Client: Which surface of the target, UPF0175 protein APE_0276a from Archaea, does this antibody cover? I have the two sequences here.
Target: MAGIGSRRIVIEVPEGLRVPPGELEKRLRIELALRLYEKGIASLGQARKIAGLSKWDFLELLAREGIPLHYSEEELKEDLEVAKKLAEK
Starting antibody, heavy then light: VH: EVKLVESGGGLVKPGGSLKLSCAASGFKFKTYRMSWIRQTPEKRLEWVATIGPEEFLKYYPDSVKGRFTISKDNARNTLYLQMSSLRSGDTALYYCTRFPSIFTNESVWGQGTTVTVSS VL: DVLMTQTPLSLPVSLGDQASISCRSSQSLPKYNGEYYLEWYLQKPGQSPKLLIYKASNRASGVPDRFSGSGSGTDFTLKISRVEAEDLGVYYCFQYSDSSLTFGSGTKLEIK

This is the structural model for those sequences.
């Protein structure tokens, strides 16, 4: 019962990609996470999990790449509910 | 050369306010998280505040929450700490810091600026 | 909050001795890409803390190979194989996570 809510995908890549040896998987995780987040396909939490980064490291990565921090519909809804409860106190 | 220089410390009465500044140079300031760490007279190191690359991303321990505000001016490469409702327990040497992250294995600390809260 | 307990608080040594400093967290530290975000710092009198070890076991630039870090989960260790005069001072462990940054209480390495 490993990995609740995750899938494994195997992708064959051609030899000769221009990345240092041993860096391919890390590079692909980073690029995939960035693109999925930028396109709104992945939430912040999902994207940083794909990248294997802490929240802070992923936020620095987004800032370096010029990708604006944004919310999914679910993240925005949760933030709004928390804010409403604090304001009703 | 990556450099952090704190200023604005001083002697303050309990209940008073003080604003610390940290001038940063030698790196792309706006893309890094930045923190304030303080060292008490007993030499304990305590986290005070962290601000993310985005200026609205601010985090505090409970001990200062509601009393201290971290901020930064990315155009001026300057980090701030606004302190209010100061107590004797806030007496410390305050450091501006940039810890290791995805883009650096360096830990950069300034020389610190002293805040003394005394009647 | 994650508490970091350092032992010993004071470690008297003779120059050339081996030294070992322990840091224990109140809960398992998180891992990111198989690495713990745990650091070791040395603070000499009148100076700011200087990074010795990052990600539990990697020496920072310019740190001699007599320093080594190890550990996992809740238990982490800094070892100095042959203590030199320049190694004297206060050592701190430090963890950071998504929600908190916590230092150990410090270990003073001093001459017997």
């Amino acid at each position: 019962m490993a990995g609740i809510g995750s899938r494994r995908i195997v992708i064959e890549v051609p030899e000769g990609l221009r990345v240092p040896p041993g860096e391919l998987e890390k590079r692909l995780r980073i690029e995939l996470a960035l693109r999925l987040y930028e396109k709104g396909i992945a939430s912040l939490g999902q994207a940083r999990k794909i990248a294997g980064l802490s929240k802070w490291d992923f936020l620095e990565l987004l800032a370096r790449e010029g990708i604006p921090l944004h919310y999914s519909e679910e993240e925005l809804k949760e933030d709004l509910e928390v804010a409403k409860k604090l304001a009703e106190k | 050369e990556v450099k952090l220089v704190e200023s604005g410390g001083g002697l303050v009465k309990p209940g008073g306010s003080l604003k610390l500044s940290c001038a940063a140079s030698g790196f792309k300031f706006k893309t890094y998280r930045m923190s304030w760490i303080r060292q008490t007279p007993e030499k304990r190191l305590e986290w005070v505040a962290t601000i993310g690359p985005e200026e609205f991303l601010k985090y505090y321990p409970d001990s200062v929450k509601g009393r201290f505000t971290i901020s930064k001016d990315n155009a001026r490469n300057t980090l701030y700490l606004q302190m209010s409702s100061l107590r004797s327990g806030d007496t410390a040497l305050y450091y501006c810091t940039r810890f290791p992250s995805i883009f650096t294995n360096e830990s950069v600390w300034g020389q610190g600026t002293t805040v003394t809260v005394s009647s | 909050d994650v508490l970091m307990t350092q032992t010993p608080l004071s470690l008297p040594v003779s120059l050339g001795d081996q030294a070992s400093i322990s840091c224990r967290s109140s809960q398992s530290l998180p891992k990111y890409n198989g690495e713990y975000y745990l650091e070791w710092y040395l603070q000499k009198p009148g100076q700011s803390p200087k990074l010795l070890i990052y990600k539990a076991s990697n020496r920072a630039s310019g740190v001699p190979d007599r320093f080594s870090g190890s550990g996992s989960g809740t238990d982490f260790t800094l070892k100095i194989s042959r203590v030199e005069a320049e190694d004297l001072g206060v050592y701190y462990c430090f963890q950071y996570s998504d929600s908190s940054l916590t230092f150990g209480s410090g270990t003073k390495l001093e001459i017997k």

Consultant: Mostly one face, running from R48 to R64 on the target, with K26 and I30 at one edge and L69, E73 and K77 at another. W56 offers a broad aromatic surface, L53, L59 and L61 are greasy, and D57 and E60 are acidic. In the starting model, heavy R33 pairs with D57 and E60, heavy S101 hydrogen-bonds to E60, and light D98 pairs with R48. Residues are numbered sequentially along each chain. Everything said here about binding is a computed prediction; none of it has been measured in a laboratory.

Client: Take heavy F56H, S101Q and I102V together. Does this mutant hurt binding?

Consultant: Yes, it is predicted to hurt binding badly, so the parent stays. In the parent, heavy F56 in CDR-H2 packs on L69. In CDR-H3, S101 hydrogen-bonds to E60, while I102 packs on L53 and D57. The mutant's placement is too uncertain to read new contacts. One inference is that histidine, more polar than phenylalanine, suits greasy L69 less well, but the three changes can't be separated.

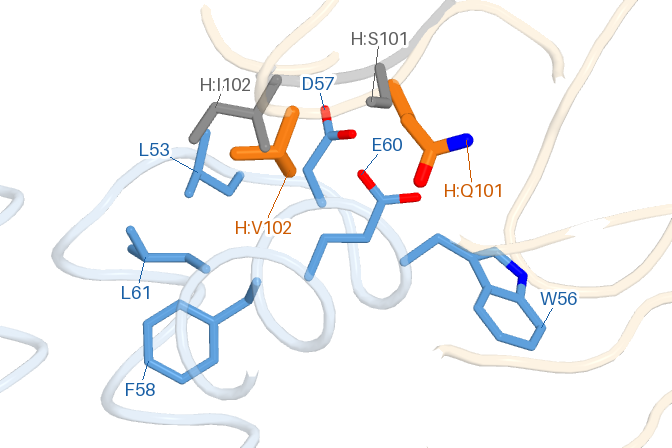
Heavy I102V and S101Q, new side chains orange and old ones gray, laid onto the parent's pose near target L53, W56, D57, F58, E60 and L61 in blue. Only one of the repeated predictions is pictured each time, with dashes for its possible hydrogen bonds; the discussion ignores those that don't recur across predictions.

Client: Next, heavy Y32H and R33Y with light N33S. Is this mutant a poorer binder than the parent?

Consultant: Yes, a poorer binder by prediction, and the parent stays. Heavy Y32 and R33 sit in CDR-H1: Y32 hydrogen-bonds to R64, and R33 packs on W56 and pairs with D57 and E60. Light N33, in CDR-L1, only grazes A51 and G52. The model can't settle the mutant's contacts. R33Y does remove a positive charge that faces two acids, a likely cost, though the other changes may share the blame.

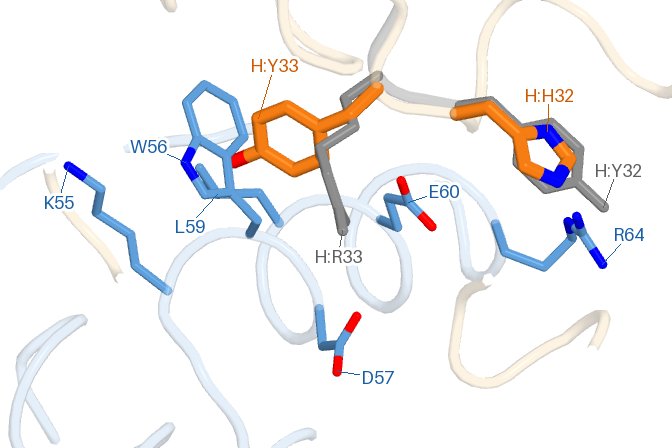
Heavy R33Y and Y32H laid onto the parent's pose, with target K55, W56, D57, L59, E60 and R64.

Client: If we swap in heavy T31S, R33Y and F103I, does the antibody hold on any differently?

Consultant: Yes, it is predicted to lose much of its hold, so the parent is unchanged. Heavy T31 in CDR-H1 touches A63 and hydrogen-bonds to R64, R33 makes the acid pairings just described, and F103 in CDR-H3 packs on E60, L61 and R64. No dependable pose shows what replaces them. The lost arginine charge is again a plausible factor, but not an isolated one.

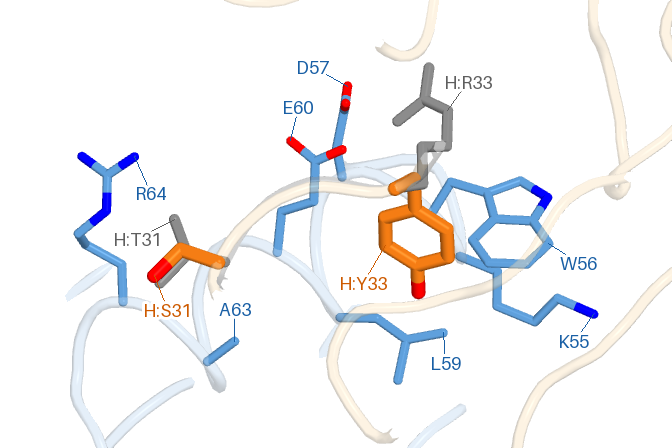
Heavy R33Y and T31S laid onto the parent's pose, with target K55, W56, D57, L59, E60, A63 and R64.

Client: Light N33L, on its own. Does it disrupt the association?

Consultant: No, the predicted association is essentially unaffected, and the parent is kept. Light L33 gains packing on K26, G52 and L53, plus a backbone-to-backbone hydrogen bond with G52, where N33 makes only slight contact. Those extra contacts bring no predicted gain, and the model doesn't show why.

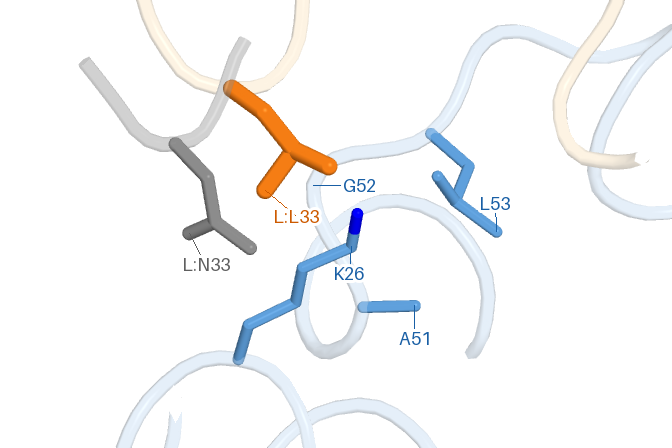
Light N33L beside target K26, A51, G52 and L53.

Client: Now heavy T31W and T50F with light Y37R. Do these changes hurt binding?

Consultant: Yes, they are predicted to hurt it, and the parent stays. Heavy T31 sits against A63 and R64, heavy T50 in CDR-H2 packs on W56, and light Y37 in CDR-L1 packs on and hydrogen-bonds to D57. The mutant's own contacts are unresolved. Tryptophan and phenylalanine are much bulkier than threonine, so crowding is a possible cause, but nothing here tests it separately from Y37R.

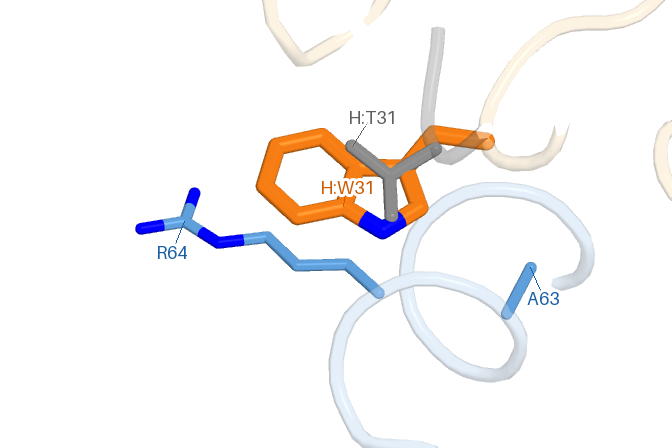
Heavy T31W beside target A63 and R64.

Client: Is the mutant with heavy T31K, R33L and S101H a poorer binder than the parent?

Consultant: Yes, it is a poorer binder in the predictions, and the parent remains. T31K puts a positive charge near R64, itself positive. R33L gives up the pairing with D57 and E60, and S101H replaces a small residue that hydrogen-bonds to E60. The new pose isn't trustworthy in detail. Charge is a reasonable suspect at heavy 31 and 33, but the mutant can't say which change matters.

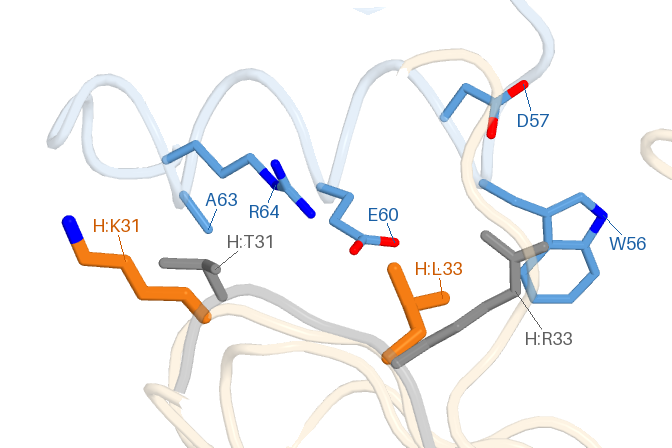
Heavy R33L and T31K beside target W56, D57, E60, A63 and R64.

Client: Swap in heavy Y32F and E54D with light N33Q. Does the antibody hold on any differently?

Consultant: Yes, it is predicted to hold on better, and this mutant becomes the parent. Heavy F32 loses Y32's hydrogen bond to R64 and only skims E60 and R64. In CDR-H2, D54 now packs on L69, which E54 hardly meets. Light Q33 packs on K26 and L53, with a backbone pairing to G52. Heavy T31 loses its hydrogen bond to R64, and heavy F56 its contact with L69. Glutamine's longer side chain probably explains the added reach at light 33, but the credit belongs to the set.

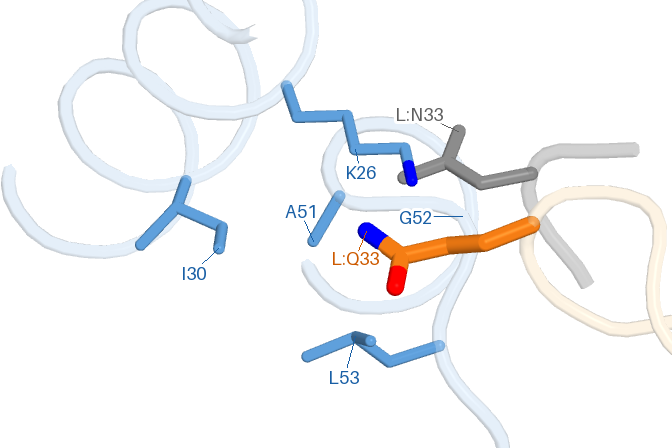
Light N33Q beside target K26, I30, A51, G52 and L53.

Client: On that parent, heavy R33H alone. Does it disrupt the association?

Consultant: No, the association is predicted to be stronger, and the mutant becomes the parent. R33 packs on W56 and pairs with E60. H33 keeps the W56 packing, adds L59, and still hydrogen-bonds to E60 through both backbone and side chain. Heavy F99 and light L101 also reach W56, although heavy Y59 leaves it. The likely benefit is an aromatic ring that suits W56 and L59 while staying polar enough for E60.

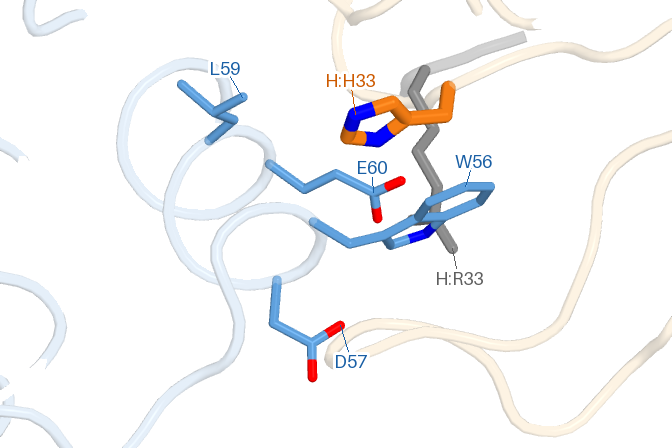
Heavy R33H beside target W56, D57, L59 and E60.

Client: Light Y96K, in CDR-L3. Does it hurt binding?

Consultant: No, it is predicted to help, and the mutant becomes the parent. Y96 and K96 both pack on W56, and light Q33 loses a hydrogen bond to the backbone of A51. The listed contacts therefore don't explain the gain.

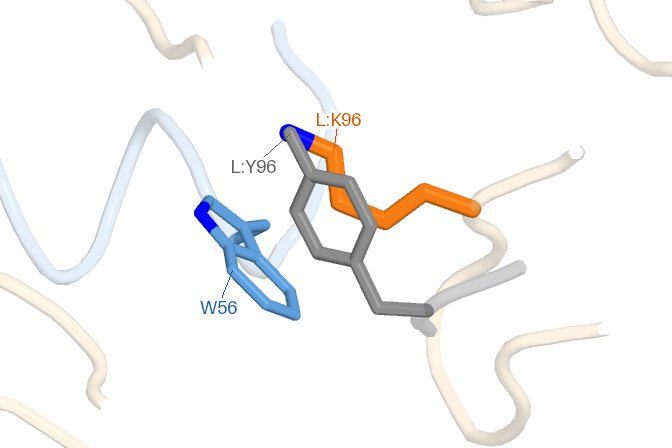
Light Y96K beside target W56.

Client: Is heavy S101M a poorer binder than that parent?

Consultant: Yes, a poorer binder by prediction, so the parent stays. S101 hydrogen-bonds to E60; M101 packs on W56 and E60 instead. Heavy F99 and light K96 lose their W56 contacts, while heavy Y59 gains one. The probable reason is that greasy methionine can't replace a polar partner for the acid.

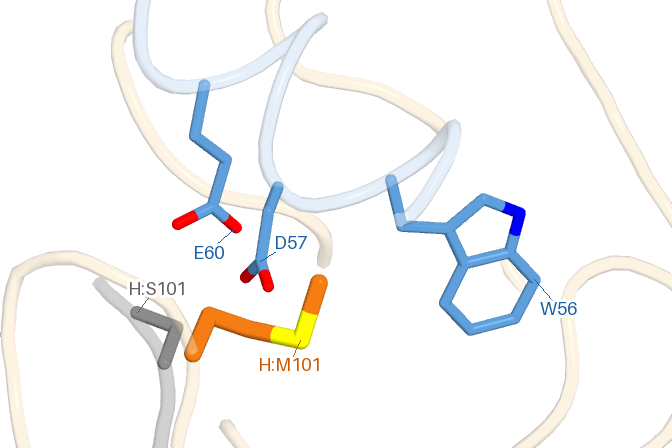
Heavy S101M beside target W56, D57 and E60.

Client: If we swap in heavy F32R with light Q33S and L101P, does the hold change?

Consultant: Yes, the predicted hold weakens, and the parent is kept. Heavy R32 gains a salt bridge with E60. Light S33 hydrogen-bonds to G52 but drops Q33's packing on K26, as expected of a shorter side chain. Light P101 still packs on W56, as L101 does, while heavy F99 lets go of it. The new salt bridge evidently doesn't rescue the set, and no single change can be blamed.

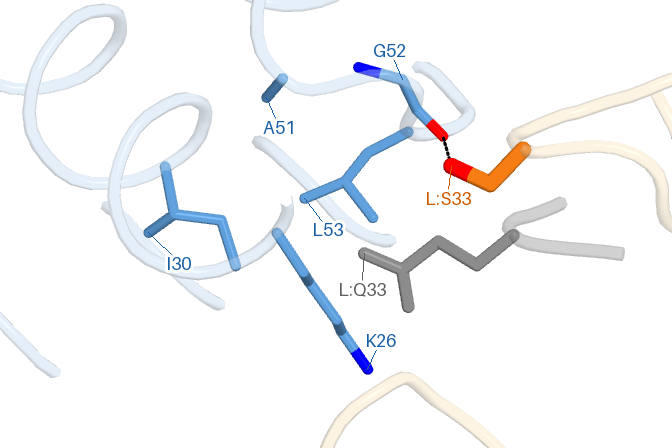
Light Q33S beside target K26, I30, A51, G52 and L53.

Client: Heavy T50D, D54I and P100R together. Do they disrupt the association?

Consultant: Yes, the association is predicted to be badly disrupted, so the parent stands. Heavy D50 merely brushes W56, where T50 packs. I54 packs on L69 better than D54, and R100 in CDR-H3 finds no steady partner, P100 having had only light contact with W56. Elsewhere, heavy L57 loses L69, heavy F99 loses W56 and light Y37 loses its packing on D57. A charged aspartate is probably a poor match for W56's aromatic face, though the three changes remain entangled.

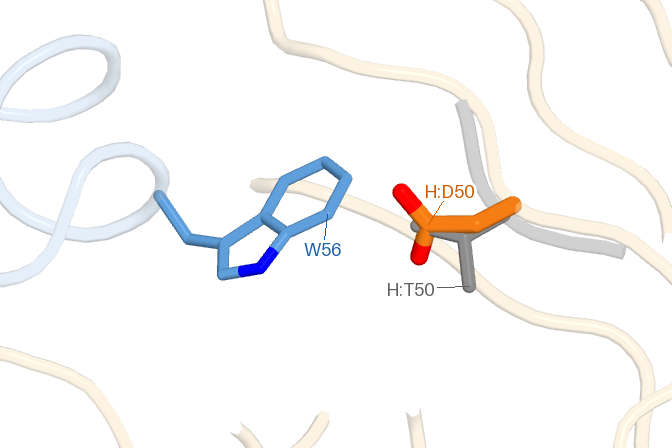
Heavy T50D beside target W56, with the old antibody laid onto the new pose.

Client: Heavy T31I, L57I and F103L. Does this mutant hurt binding?

Consultant: No, it is predicted to bind better, and it becomes the parent. Heavy I31 packs on both A63 and R64, where T31 reaches only A63. I57 in CDR-H2 keeps L57's contacts with L59 and L69. L103 holds E60 and R64 but gives up F103's contact with L61. Light Q33 also regains contacts with A51, G52 and L53. Isoleucine's larger greasy surface may help at heavy 31, but the gain belongs to all three changes together.

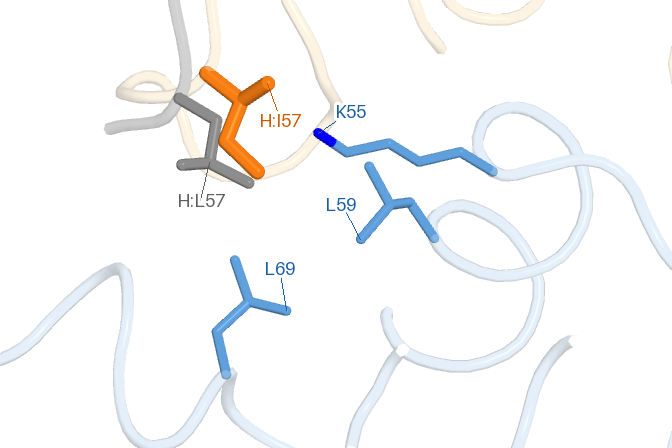
Heavy L57I beside target K55, L59 and L69.

Client: Is light Y32D a poorer binder than this new parent?

Consultant: No, it is predicted to be equivalent, and the parent is retained. Y32 in CDR-L1 packs on L53 and S54. D32 keeps that packing and adds hydrogen bonds to S54, but its negative charge sits near D57, and light D98 loses packing on K55. Gains and costs may simply cancel.

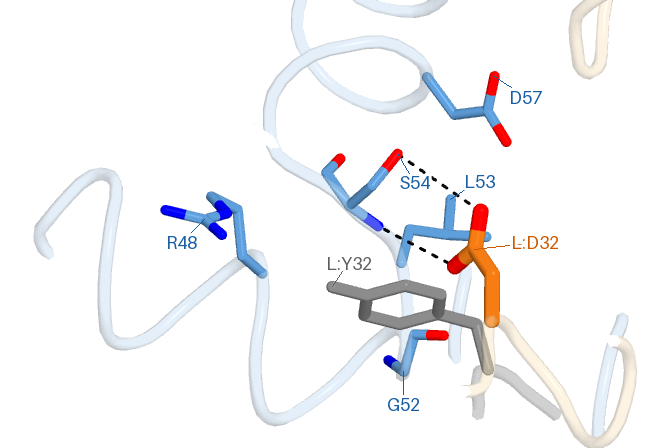
Light Y32D beside target R48, G52, L53, S54 and D57.

Client: And light Y32H? Does the antibody hold on any differently?

Consultant: Not really; the predicted hold is about the same, and the parent stays. H32 keeps the packing on L53 and S54 and adds a hydrogen bond to the backbone of S54. Why that brings no gain isn't clear from the contacts.

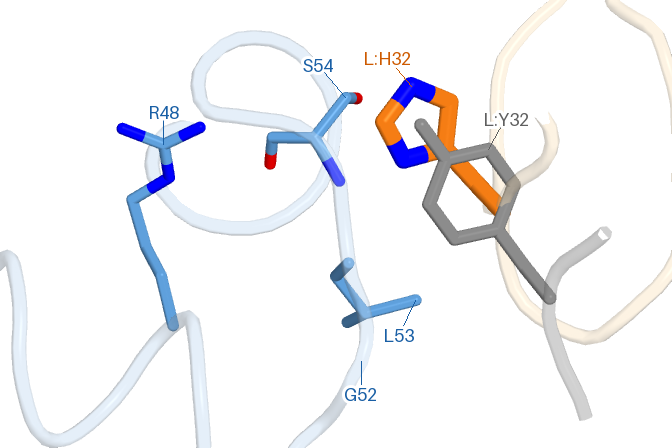
Light Y32H beside target R48, G52, L53 and S54.

Client: Heavy F32Y and H33R with light Q33N. Do they disrupt the association?

Consultant: Yes, it is predicted to be severely disrupted, so the parent stays. Heavy Y32 only grazes E60, much like F32. Heavy R33 keeps W56 and its backbone bond to E60, but loses H33's packing on L59 and side-chain bond to E60. Light N33 bonds to the backbone of A51 and G52 but misses K26 and L53, plausibly because it is shorter than glutamine. Around W56, heavy F99, light K96 and light L101 all let go. The blame can't be divided.

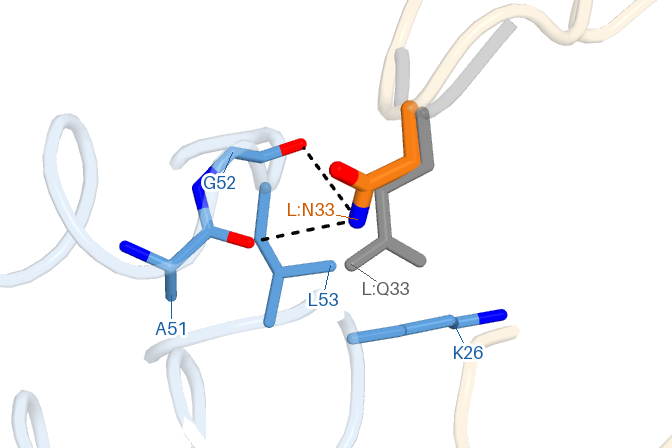
Light Q33N beside target K26, A51, G52 and L53, with the old antibody laid onto the new pose.

Client: Light K96E reverses the charge in CDR-L3. Does it hurt binding?

Consultant: No, predicted binding is essentially unchanged, and the parent stays. E96 hardly touches W56, where K96 packs. Heavy F99 and light L101 also leave W56, but heavy I57 and Y59 move onto it, which may compensate. Evidently a positive charge at light 96 isn't essential in the model.

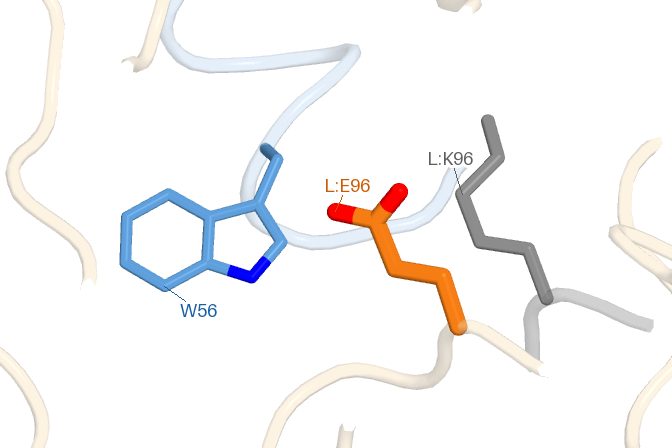
Light K96E beside target W56.

Client: Which design is the overall best, then?

Consultant: The parent we end with, which carries heavy T31I, Y32F, R33H, E54D, L57I and F103L, and light N33Q and Y96K. It is predicted to bind far better than the starting antibody.
Final antibody, heavy then light: VH: EVKLVESGGGLVKPGGSLKLSCAASGFKFKIFHMSWIRQTPEKRLEWVATIGPDEFIKYYPDSVKGRFTISKDNARNTLYLQMSSLRSGDTALYYCTRFPSILTNESVWGQGTTVTVSS VL: DVLMTQTPLSLPVSLGDQASISCRSSQSLPKYQGEYYLEWYLQKPGQSPKLLIYKASNRASGVPDRFSGSGSGTDFTLKISRVEAEDLGVYYCFQKSDSSLTFGSGTKLEIK

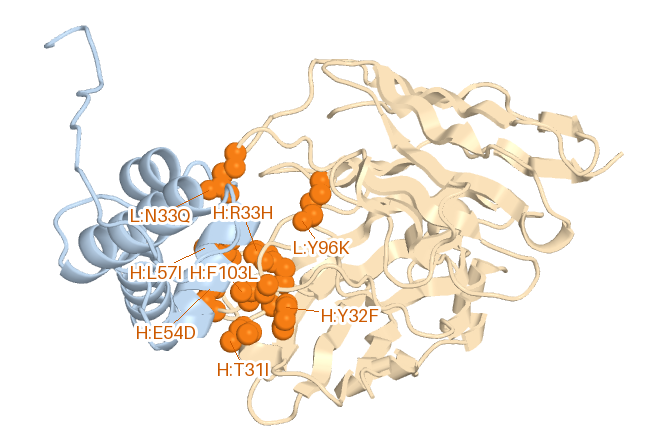
The whole final complex, target pale blue and antibody pale orange, with the side chains that differ from the start as orange spheres.

Client: What does this target want from a binder?

Consultant: The predictions favor a polar, aromatic residue at heavy 33, facing W56, L59 and E60. Histidine is the clearest case, because it improves the parent alone; tyrosine, leucine and a return to arginine appear only in losing sets. Heavy 101 favors small, polar serine to bond with E60: methionine alone is worse, and glutamine and histidine sit in losing sets.

The greasy patches want greasy partners. Isoleucine at heavy 31 and 57 and leucine at heavy 103 suit A63, L59, L69 and the flank of R64, though they are tested only together. Heavy I102 fills the space by L53, D57 and L61. Heavy T50 is best left small and uncharged against W56, with the caution that its replacements never come alone.

On the light chain, glutamine at 33 reaches K26, L53 and the backbone of A51; serine and asparagine appear only in losing sets, and leucine alone merely matches the asparagine it replaces. Position 32 tolerates tyrosine, aspartate or histidine. At 96, lysine improves on tyrosine, yet glutamate does as well as lysine. Y37 and D98 anchor D57 and R48, and D98 is never varied.

What to avoid is losing the polar partners of E60, or trusting a single new contact: an added salt bridge or hydrogen bond doesn't reliably bring a better prediction here.